# Reading an interface on serine protease spb1

A histidine sits on a strand of serine protease spb1, from Bdellovibrio bacteriovorus, at a site it shares with methionines, a valine and a tryptophan. What should a 71-residue helical minibinder offer it?

Target sequence: MFKNFMLAAALMLASVTAAAEQSADCPLSFPGSELCATVEFAQAPNQNADSPFVLKVYDQTSTASVPALVDPAQLKVDLWMNMGHHGHGTSPVKIEKQEVGTFLISEAYFVMPGKWLIRVWINGEKSEMTVVVKP

Starting binder: NRAVQAIFEDYLERRHPELYERSLREPRLLENLEEGMRAFAENYSLPELARMSREELDQRLERWVRFFLGQ

Co-folded model of the target and the binder:
């Protein structure tokens, strides 16, 4: 009776590995390069000011508990808004490498409220994600 | 508000006169100009614009002009 209880309890504790952020979300996927990128704003994007964000680029093939940051080839970033049959892009953003696979995107002016696309190219392969800018 | 639209249009004519003249001749640019004027007036009121410094207002207008007419 008591022997079975001890054995079952001991086995259940050792098996868990945490790989929290990488396992659930790849907002910017680059299957040809096997890369994933994420976007993080320090503050919610604001139509009236620069709204800088950090772009991080990861090796998508990694099975490690901590995803590997890698430098992409030929990184391009812009901010786009579709408006019916056409769209508009902002003035060019500024891209500053902070460290391997980590880029500060600044001079990012989401000029009006609505649904915006952050569009990213790595070696000519495009991926995009939606950002909503509130009034 | 037509006055806010005029602020946008007057800025374009003053700071980008060649682009303004083009917009009067090219139908697609004229559509973009009219779209920009309407969107700007939907976004800002006269009291809001009056409270901005001249530098802030000009920087804001430049970003909107480049967004609507820089394509």
């Amino acid at each position: 009776m008591f022997k079975n209880f001890m054995l079952a309890a001991a086995l259940m504790l050792a098996s868990v590995t945490a790989a929290a952020e990488q396992s659930a979300d790849c907002p910017l996927s680059f299957p040809g390069s096997e890369l994933c990128a994420t976007v993080e704003f320090a503050q919610a994007p604001n139509q009236n000011a620069d709204s800088p964000f950090v772009l991080k680029v990861y090796d998508q093939t990694s099975t490690a508990s901590v995803p590997a940051l890698v430098d992409p080839a030929q990184l391009k970033v812009d901010l786009w808004m579709n408006m019916g049959h056409h769209g508009h892009g902002t003035s060019p953003v500024k891209i500053e490498k902070q460290e391997v696979g980590t880029f500060l995107i600044s001079e990012a002016y989401f000029v009006m409220p609505g649904k915006w696309l952050i569009r990213v190219w790595i070696n000519g392969e495009k991926s995009e994600m939606t950002v909503v800018v509130k009034p | 508000n037509r006055a806010v639209q005029a602020i946008f249009e007057d800025y374009l004519e003053r700071r980008h006169p060649e682009l303004y003249e083009r917009s009067l001749r090219e139908p697609r640019l004229l559509e973009n100009l009219e779209e920009g004027m309407r969107a700007f007036a939907e976004n800002y009121s006269l009291p809001e614009l009056a409270r901005m410094s001249r530098e802030e207002l000009d920087q804001r207008l430049e970003r909107w002009v480049r967004f609507f007419l820089g394509q």

Nothing here is measured in a lab: every structure is computed, and every outcome is a prediction. Each round makes replacements in the parent, the best design so far.

## 1. F67L, F68W and Q71L

On binder helix 5, Phe67 nestles among target Met81, His88, Gly89, Thr90, Val111 and Trp116, while Phe68 meets target Met83, His88 and Met112. The binder's terminal Gln71 hydrogen-bonds to the target's Gly89 backbone. How should we rate replacing all three?

Very harmful, the prediction says. The binder shifts: Leu67 takes over Phe68's partners, Trp68 moves to target Met83 and His86, and Leu71 has no lasting contact. No single replacement can be blamed.

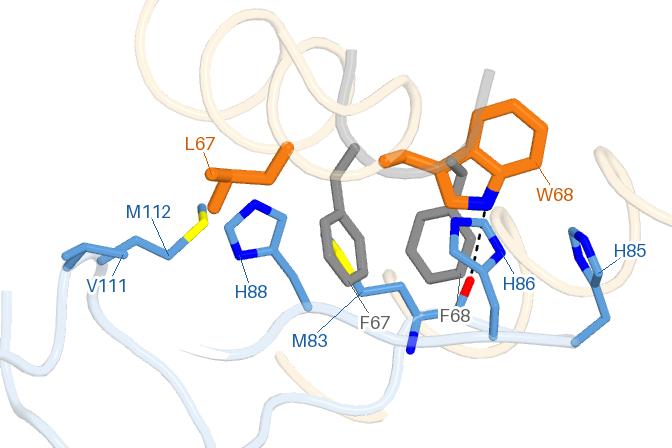
F67L and F68W near target Met83, His86 and His88, with the old binder overlaid on the new pose, old side chains gray, new ones orange and target residues blue. In every panel, a dashed line is a polar contact in that particular model; the text goes by what most predictions agree on, which may be fewer bonds.

## 2. F68Y

Binder Phe68 lies against target Met83, His88 and Met112. Does adding a hydroxyl leave binding unchanged?

No, predicted binding falls steeply, and no reliable pose emerges. A polar tip may sit poorly between greasy methionines.

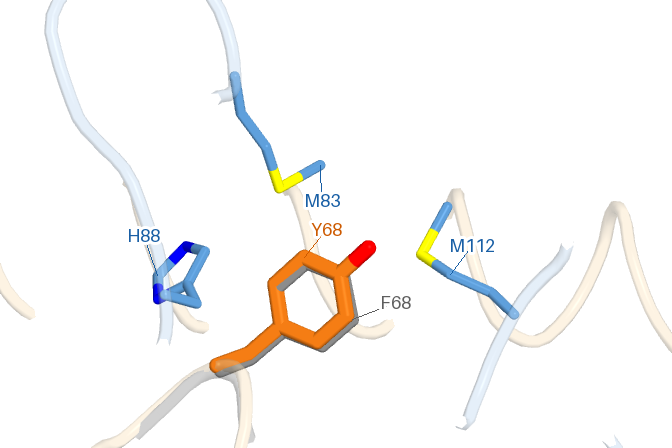
F68Y beside target Met83, His88 and Met112.

## 3. Q71D

Binder Gln71 reaches the backbone of target Gly89. Does aspartate sacrifice binding strength?

Yes, much of the predicted strength goes, and the placement becomes uncertain. Perhaps extra negative charge is unwelcome at this end of the chain.

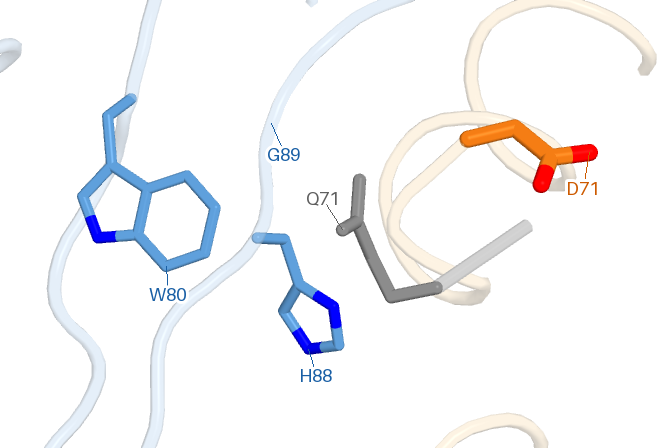
Q71D near target Trp80, His88 and Gly89.

## 4. R60E

Arg60, on binder helix 5, rests against target Asn48 and hydrogen-bonds to it. Should glutamate be avoided?

Yes, modelled binding drops sharply, with no trustworthy pose. Glutamate is shorter, opposite in charge and unable to donate a hydrogen bond, any of which could matter.

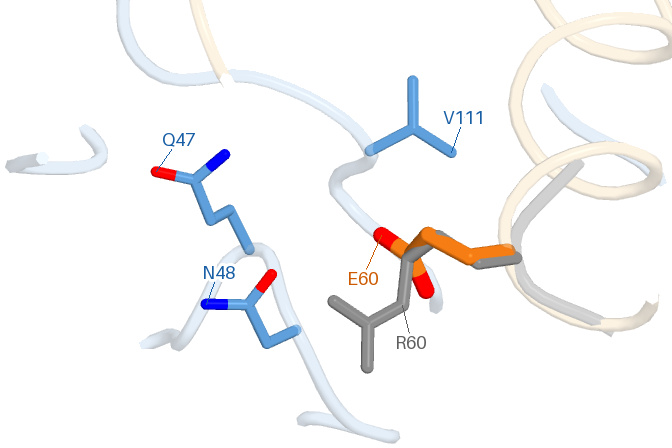
R60E near target Gln47, Asn48 and Val111.

## 5. E35D, Y44D and F67L

Glu35, on binder helix 3, touches target Met83 and hydrogen-bonds to His86 and His88. The binder's loop residue Tyr44 bonds to target Asn48, and its Phe67 fills the pocket by target Val111. How does shrinking all three rate?

As badly damaging, by prediction. The binder finds no convincing position. Lost reach and lost packing are both plausible, and we cannot separate them.

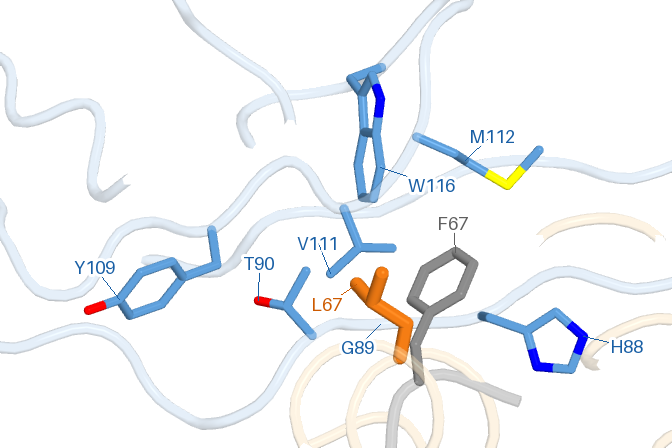
F67L among target His88, Val111 and Trp116.

## 6. F67W

Binder Phe67 occupies the pocket lined by target His88, Val111 and Trp116. Does a larger ring leave binding as it is?

No, computed binding plunges and the pose is unresolved. Tryptophan may be too bulky for this space.

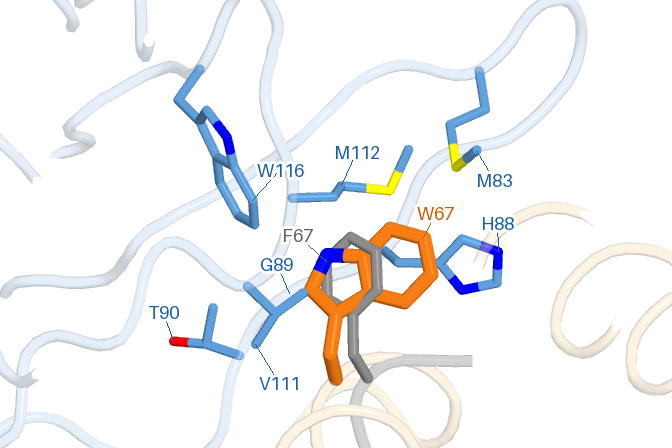
F67W among target His88, Val111, Met112 and Trp116.

## 7. N43S, Y44A and F67Y

Binder Asn43, on helix 3, hydrogen-bonds to target Gln47, and binder Tyr44 to target Asn48. Trim both, give the pocket-filling Phe67 a hydroxyl, and is strength sacrificed?

Yes, heavily, in the prediction, and no dependable pose remains. Burying a hydroxyl could be costly, but the other replacements cloud the issue.

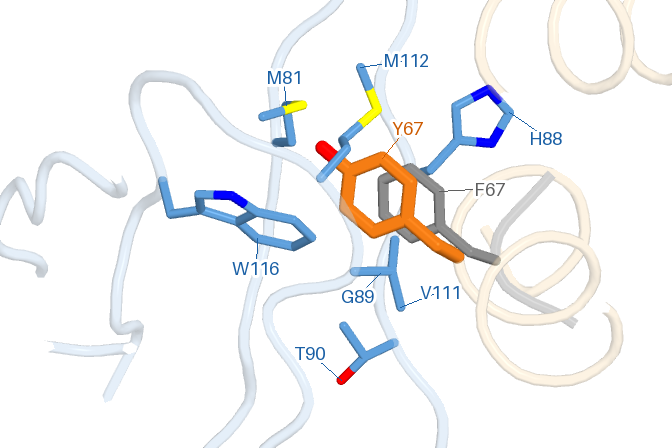
F67Y among target Met81, His88 and Trp116.

## 8. N43L

Binder Asn43 offers its amide to target Gln47. Should we steer clear of the similarly sized leucine?

Yes, expected binding is far weaker, with no settled pose. A greasy side chain may suit this polar neighbour poorly.

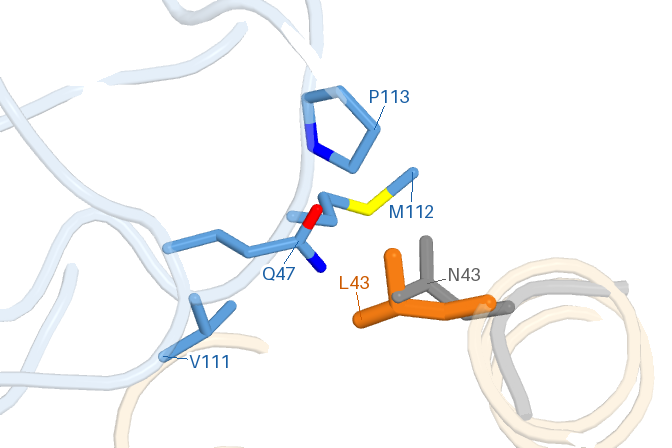
N43L near target Gln47, Val111 and Pro113.

## 9. F67Q

Binder Phe67 presses its ring against target Val111, Trp116 and their neighbours. How would you rate glutamine there?

Strongly harmful, most likely. The prediction cannot place the binder with confidence. A flexible amide probably replaces little of the ring's hydrophobic packing.

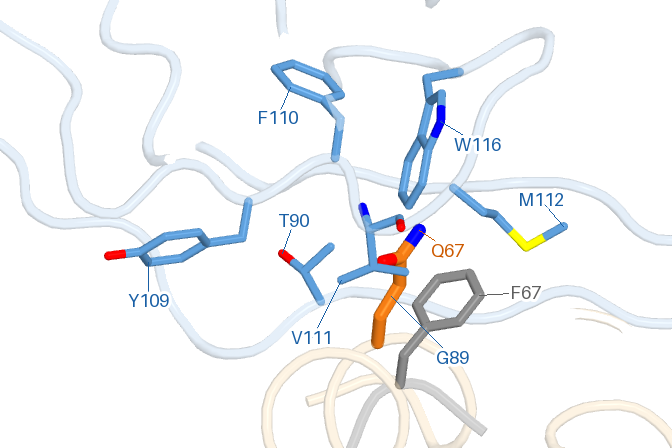
F67Q near target Thr90, Val111 and Trp116.

## 10. Q71Y

Binder Gln71 still bonds to the target's Gly89 backbone. Does tyrosine leave binding unchanged?

No, predicted binding rises, and this design becomes the parent. Tyr71 holds no consistent target contact, so the contacts do not explain the gain. The glutamine's bond looks dispensable, which suggests that losing it is not the whole trouble in round 3.

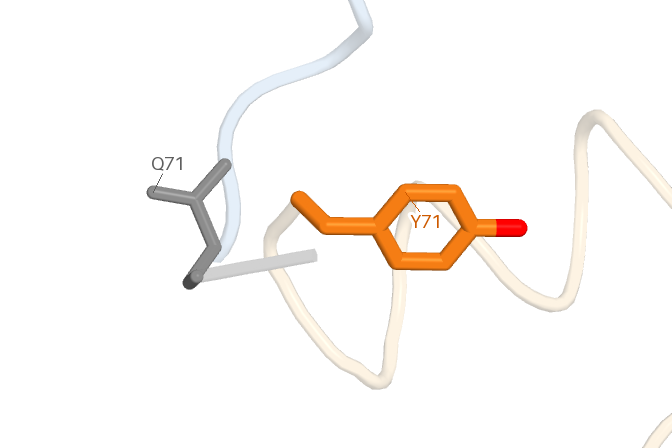
Q71Y, with the old binder overlaid on the new pose and no target residue close enough to draw.

## 11. L33K, W64Y and L69F

Binder Leu33 (helix 3) and Leu69 (helix 5) have no steady partners on the target. Binder Trp64 (helix 5) covers target Val111 and Met112 and hydrogen-bonds to the Val111 backbone. Do these replacements cost strength?

No, modelled strength improves, and all three pass into the parent. Tyr64 keeps the packing without the bond, while Lys33 and Phe69 still lack regular contacts. Binder Phe67 gains target Met112, and the binder's Tyr71 backbone bonds to target Ser91. Binder Asn43 and Tyr44 lose their bonds to target Gln47 and Asn48, respectively. The binder may be settling differently, though no one replacement earns the credit.

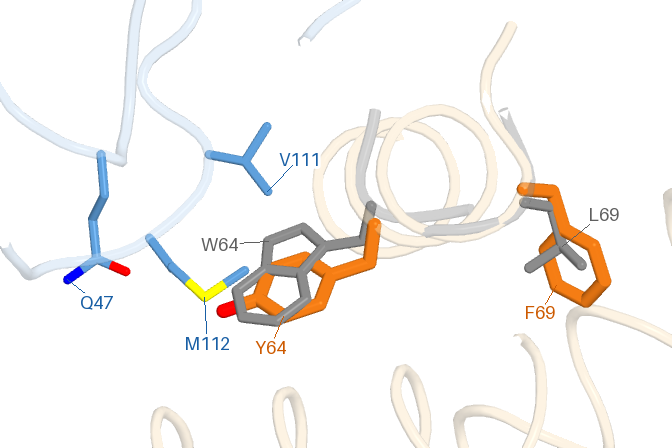
W64Y and L69F, with target Gln47, Val111 and Met112.

## 12. F67T

Binder Phe67 now counts target Met112 among its pocket partners. Is threonine one to avoid?

Yes, computed binding suffers greatly, and the pose is doubtful. Small and polar, threonine probably leaves the pocket underfilled.

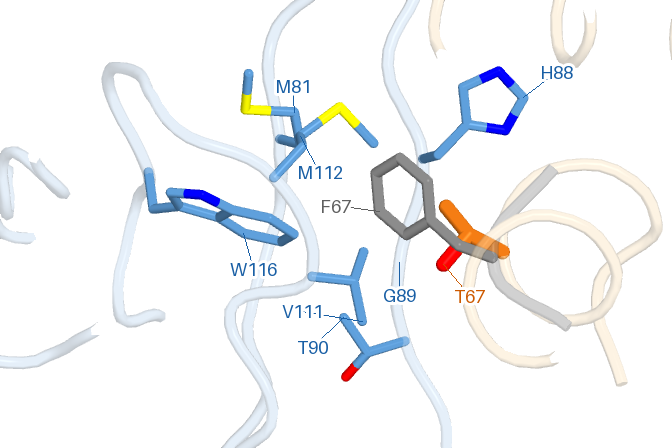
F67T among target His88, Val111, Met112 and Trp116.

## 13. F68S

Binder Phe68 still spans target Met83, His88 and Met112. What rating does serine deserve?

Severely harmful, we expect, and no credible pose appears. Serine likely offers the methionines too little nonpolar surface.

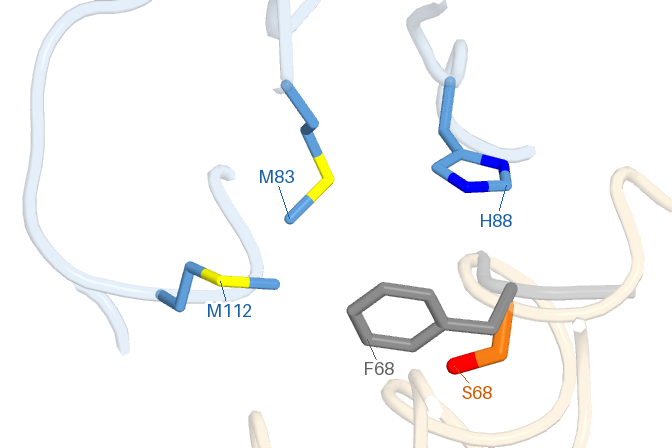
F68S beside target Met83, His88 and Met112.

## 14. Y44H

In this parent, binder Tyr44 hydrogen-bonds to target Gln47. Does histidine leave binding where it stands?

No, predicted binding goes up, and His44 is carried forward. It makes no persistent target contact, and binder Arg60 stops packing against target Asn48, though their hydrogen bond remains. These losses do not account for the improvement.

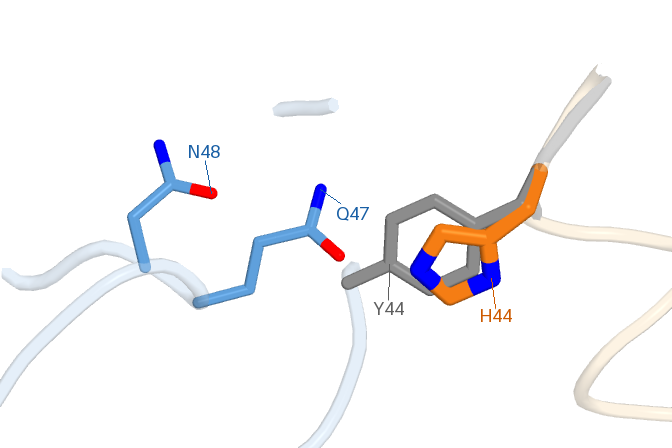
Y44H near target Gln47 and Asn48.

## 15. A6E

Ala6, on binder helix 1, has no regular contact with the target. Does a charge here sacrifice strength?

No, expected strength is about the same, and the parent stays. Glu6 also finds no partner, presumably being too far from the interface.

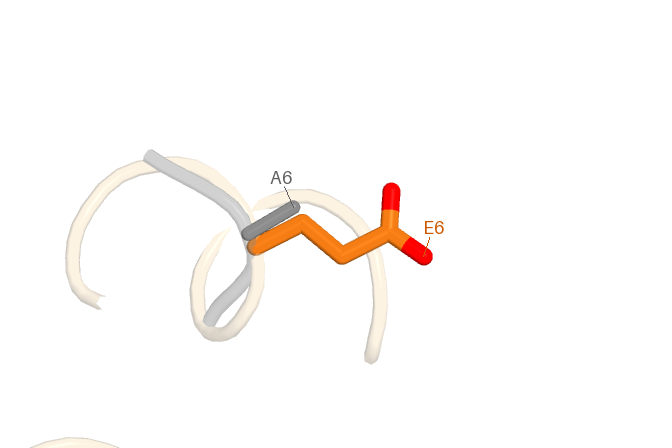
A6E, with no target residue close enough to draw.

## 16. E35Q, A39I and F68Y

Binder Glu35 touches and bonds to target His86 and His88. Binder Ala39, also on helix 3, only grazes target Met112, which binder Phe68 leans on. Should this combination be avoided?

Yes, modelled binding falls a long way, leaving no clear pose. F68Y already fares badly alone in round 2, so we cannot judge the lost charge or the bulkier isoleucine.

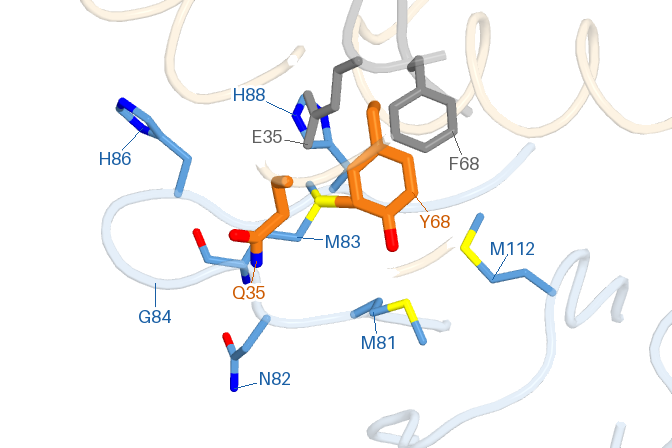
F68Y and E35Q near target Met83, His86, His88 and Met112.

## 17. F68S

Binder Phe68 retains target Met83, His88 and Met112. How does serine rate now that the parent carries His44?

Again very harmful by prediction, with the binder's position undetermined. The improved parent apparently cannot make up for the missing ring.

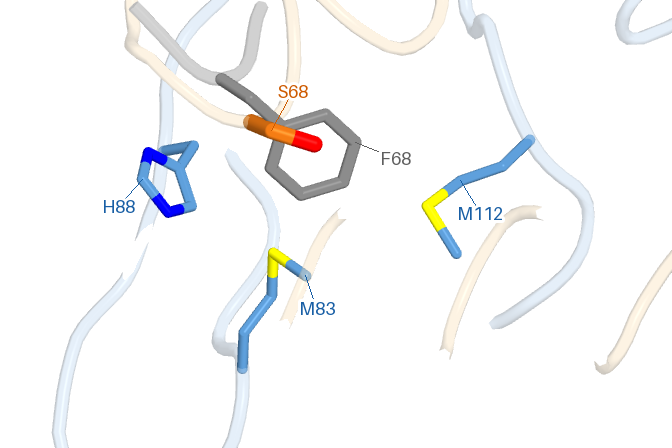
F68S with target Met83, His88 and Met112.

## 18. A39Q, F67Y and F68L

Binder Ala39 brushes target Met112, while binder Phe67 and Phe68 both press on target Met83, His88 and Met112. Is binding unchanged when all three are replaced?

No, computed binding is far lower, and no pose is persuasive. Disturbing both rings is a likely cause, although Gln39 could contribute.

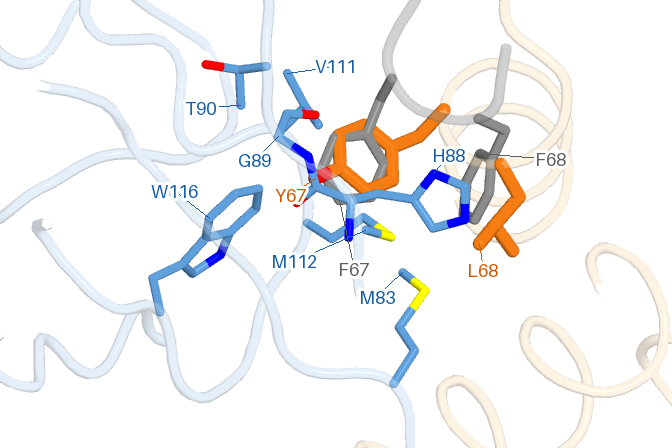
F67Y and F68L among target Met83, His88, Met112 and Trp116.

## 19. F68Y

Binder Phe68 sits against target Met83, His88 and Met112, as in round 2, but in a different parent. Does tyrosine sacrifice strength here?

Yes, predicted strength declines, though less drastically. Tyr68 keeps the same partners, so the contacts alone do not explain the loss. The hydroxyl may pay a price for shedding water.

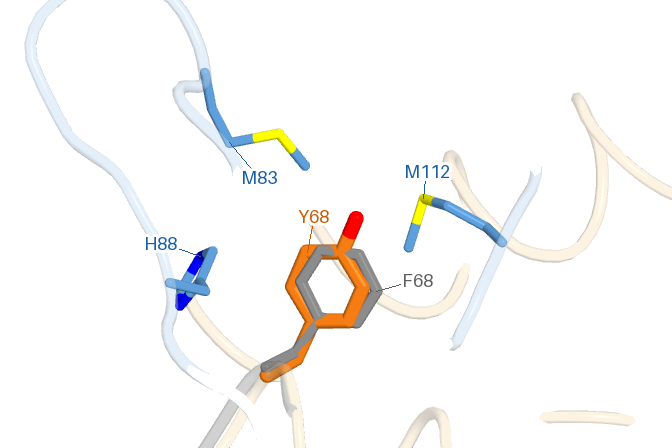
F68Y against target Met83, His88 and Met112.

## What does this target want?

The best design comes from round 14 and carries L33K, Y44H, W64Y, L69F and Q71Y. Its modelled interface is confident, and it is predicted to bind far better than the start.

Final binder: NRAVQAIFEDYLERRHPELYERSLREPRLLENKEEGMRAFAENHSLPELARMSREELDQRLERYVRFFFGY

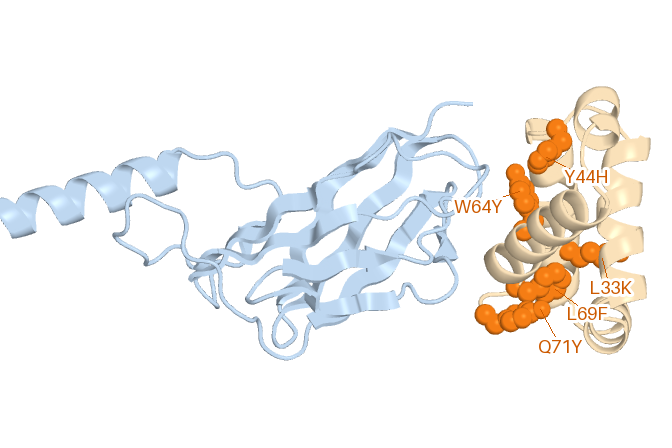
The final complex, with the target pale blue, the binder pale orange and the side chains that differ from the start as orange spheres.

Above all, the predictions favor phenylalanine at binder positions 67 and 68. Phe67 fills the pocket by target His88, Val111 and Trp116, and both rings meet target Met83 and Met112. Every variant that changes either ring fares worse, whether the newcomer is larger, smaller or more polar.

Around that core, the favored binder places Tyr64 over target Val111 and Met112, Glu35 at target His86 and His88, and Arg60 at target Asn48. Binder Arg63 lies against target Tyr109. Arg63 is untested, and positions 35 and 64 change only in combinations, so their needs are less certain.

At the edges, the predictions favor binder His44 and Tyr71, and disfavor Leu43, Glu60 and Asp71. Not every hydrogen bond there needs saving, since each improving round gives up at least one.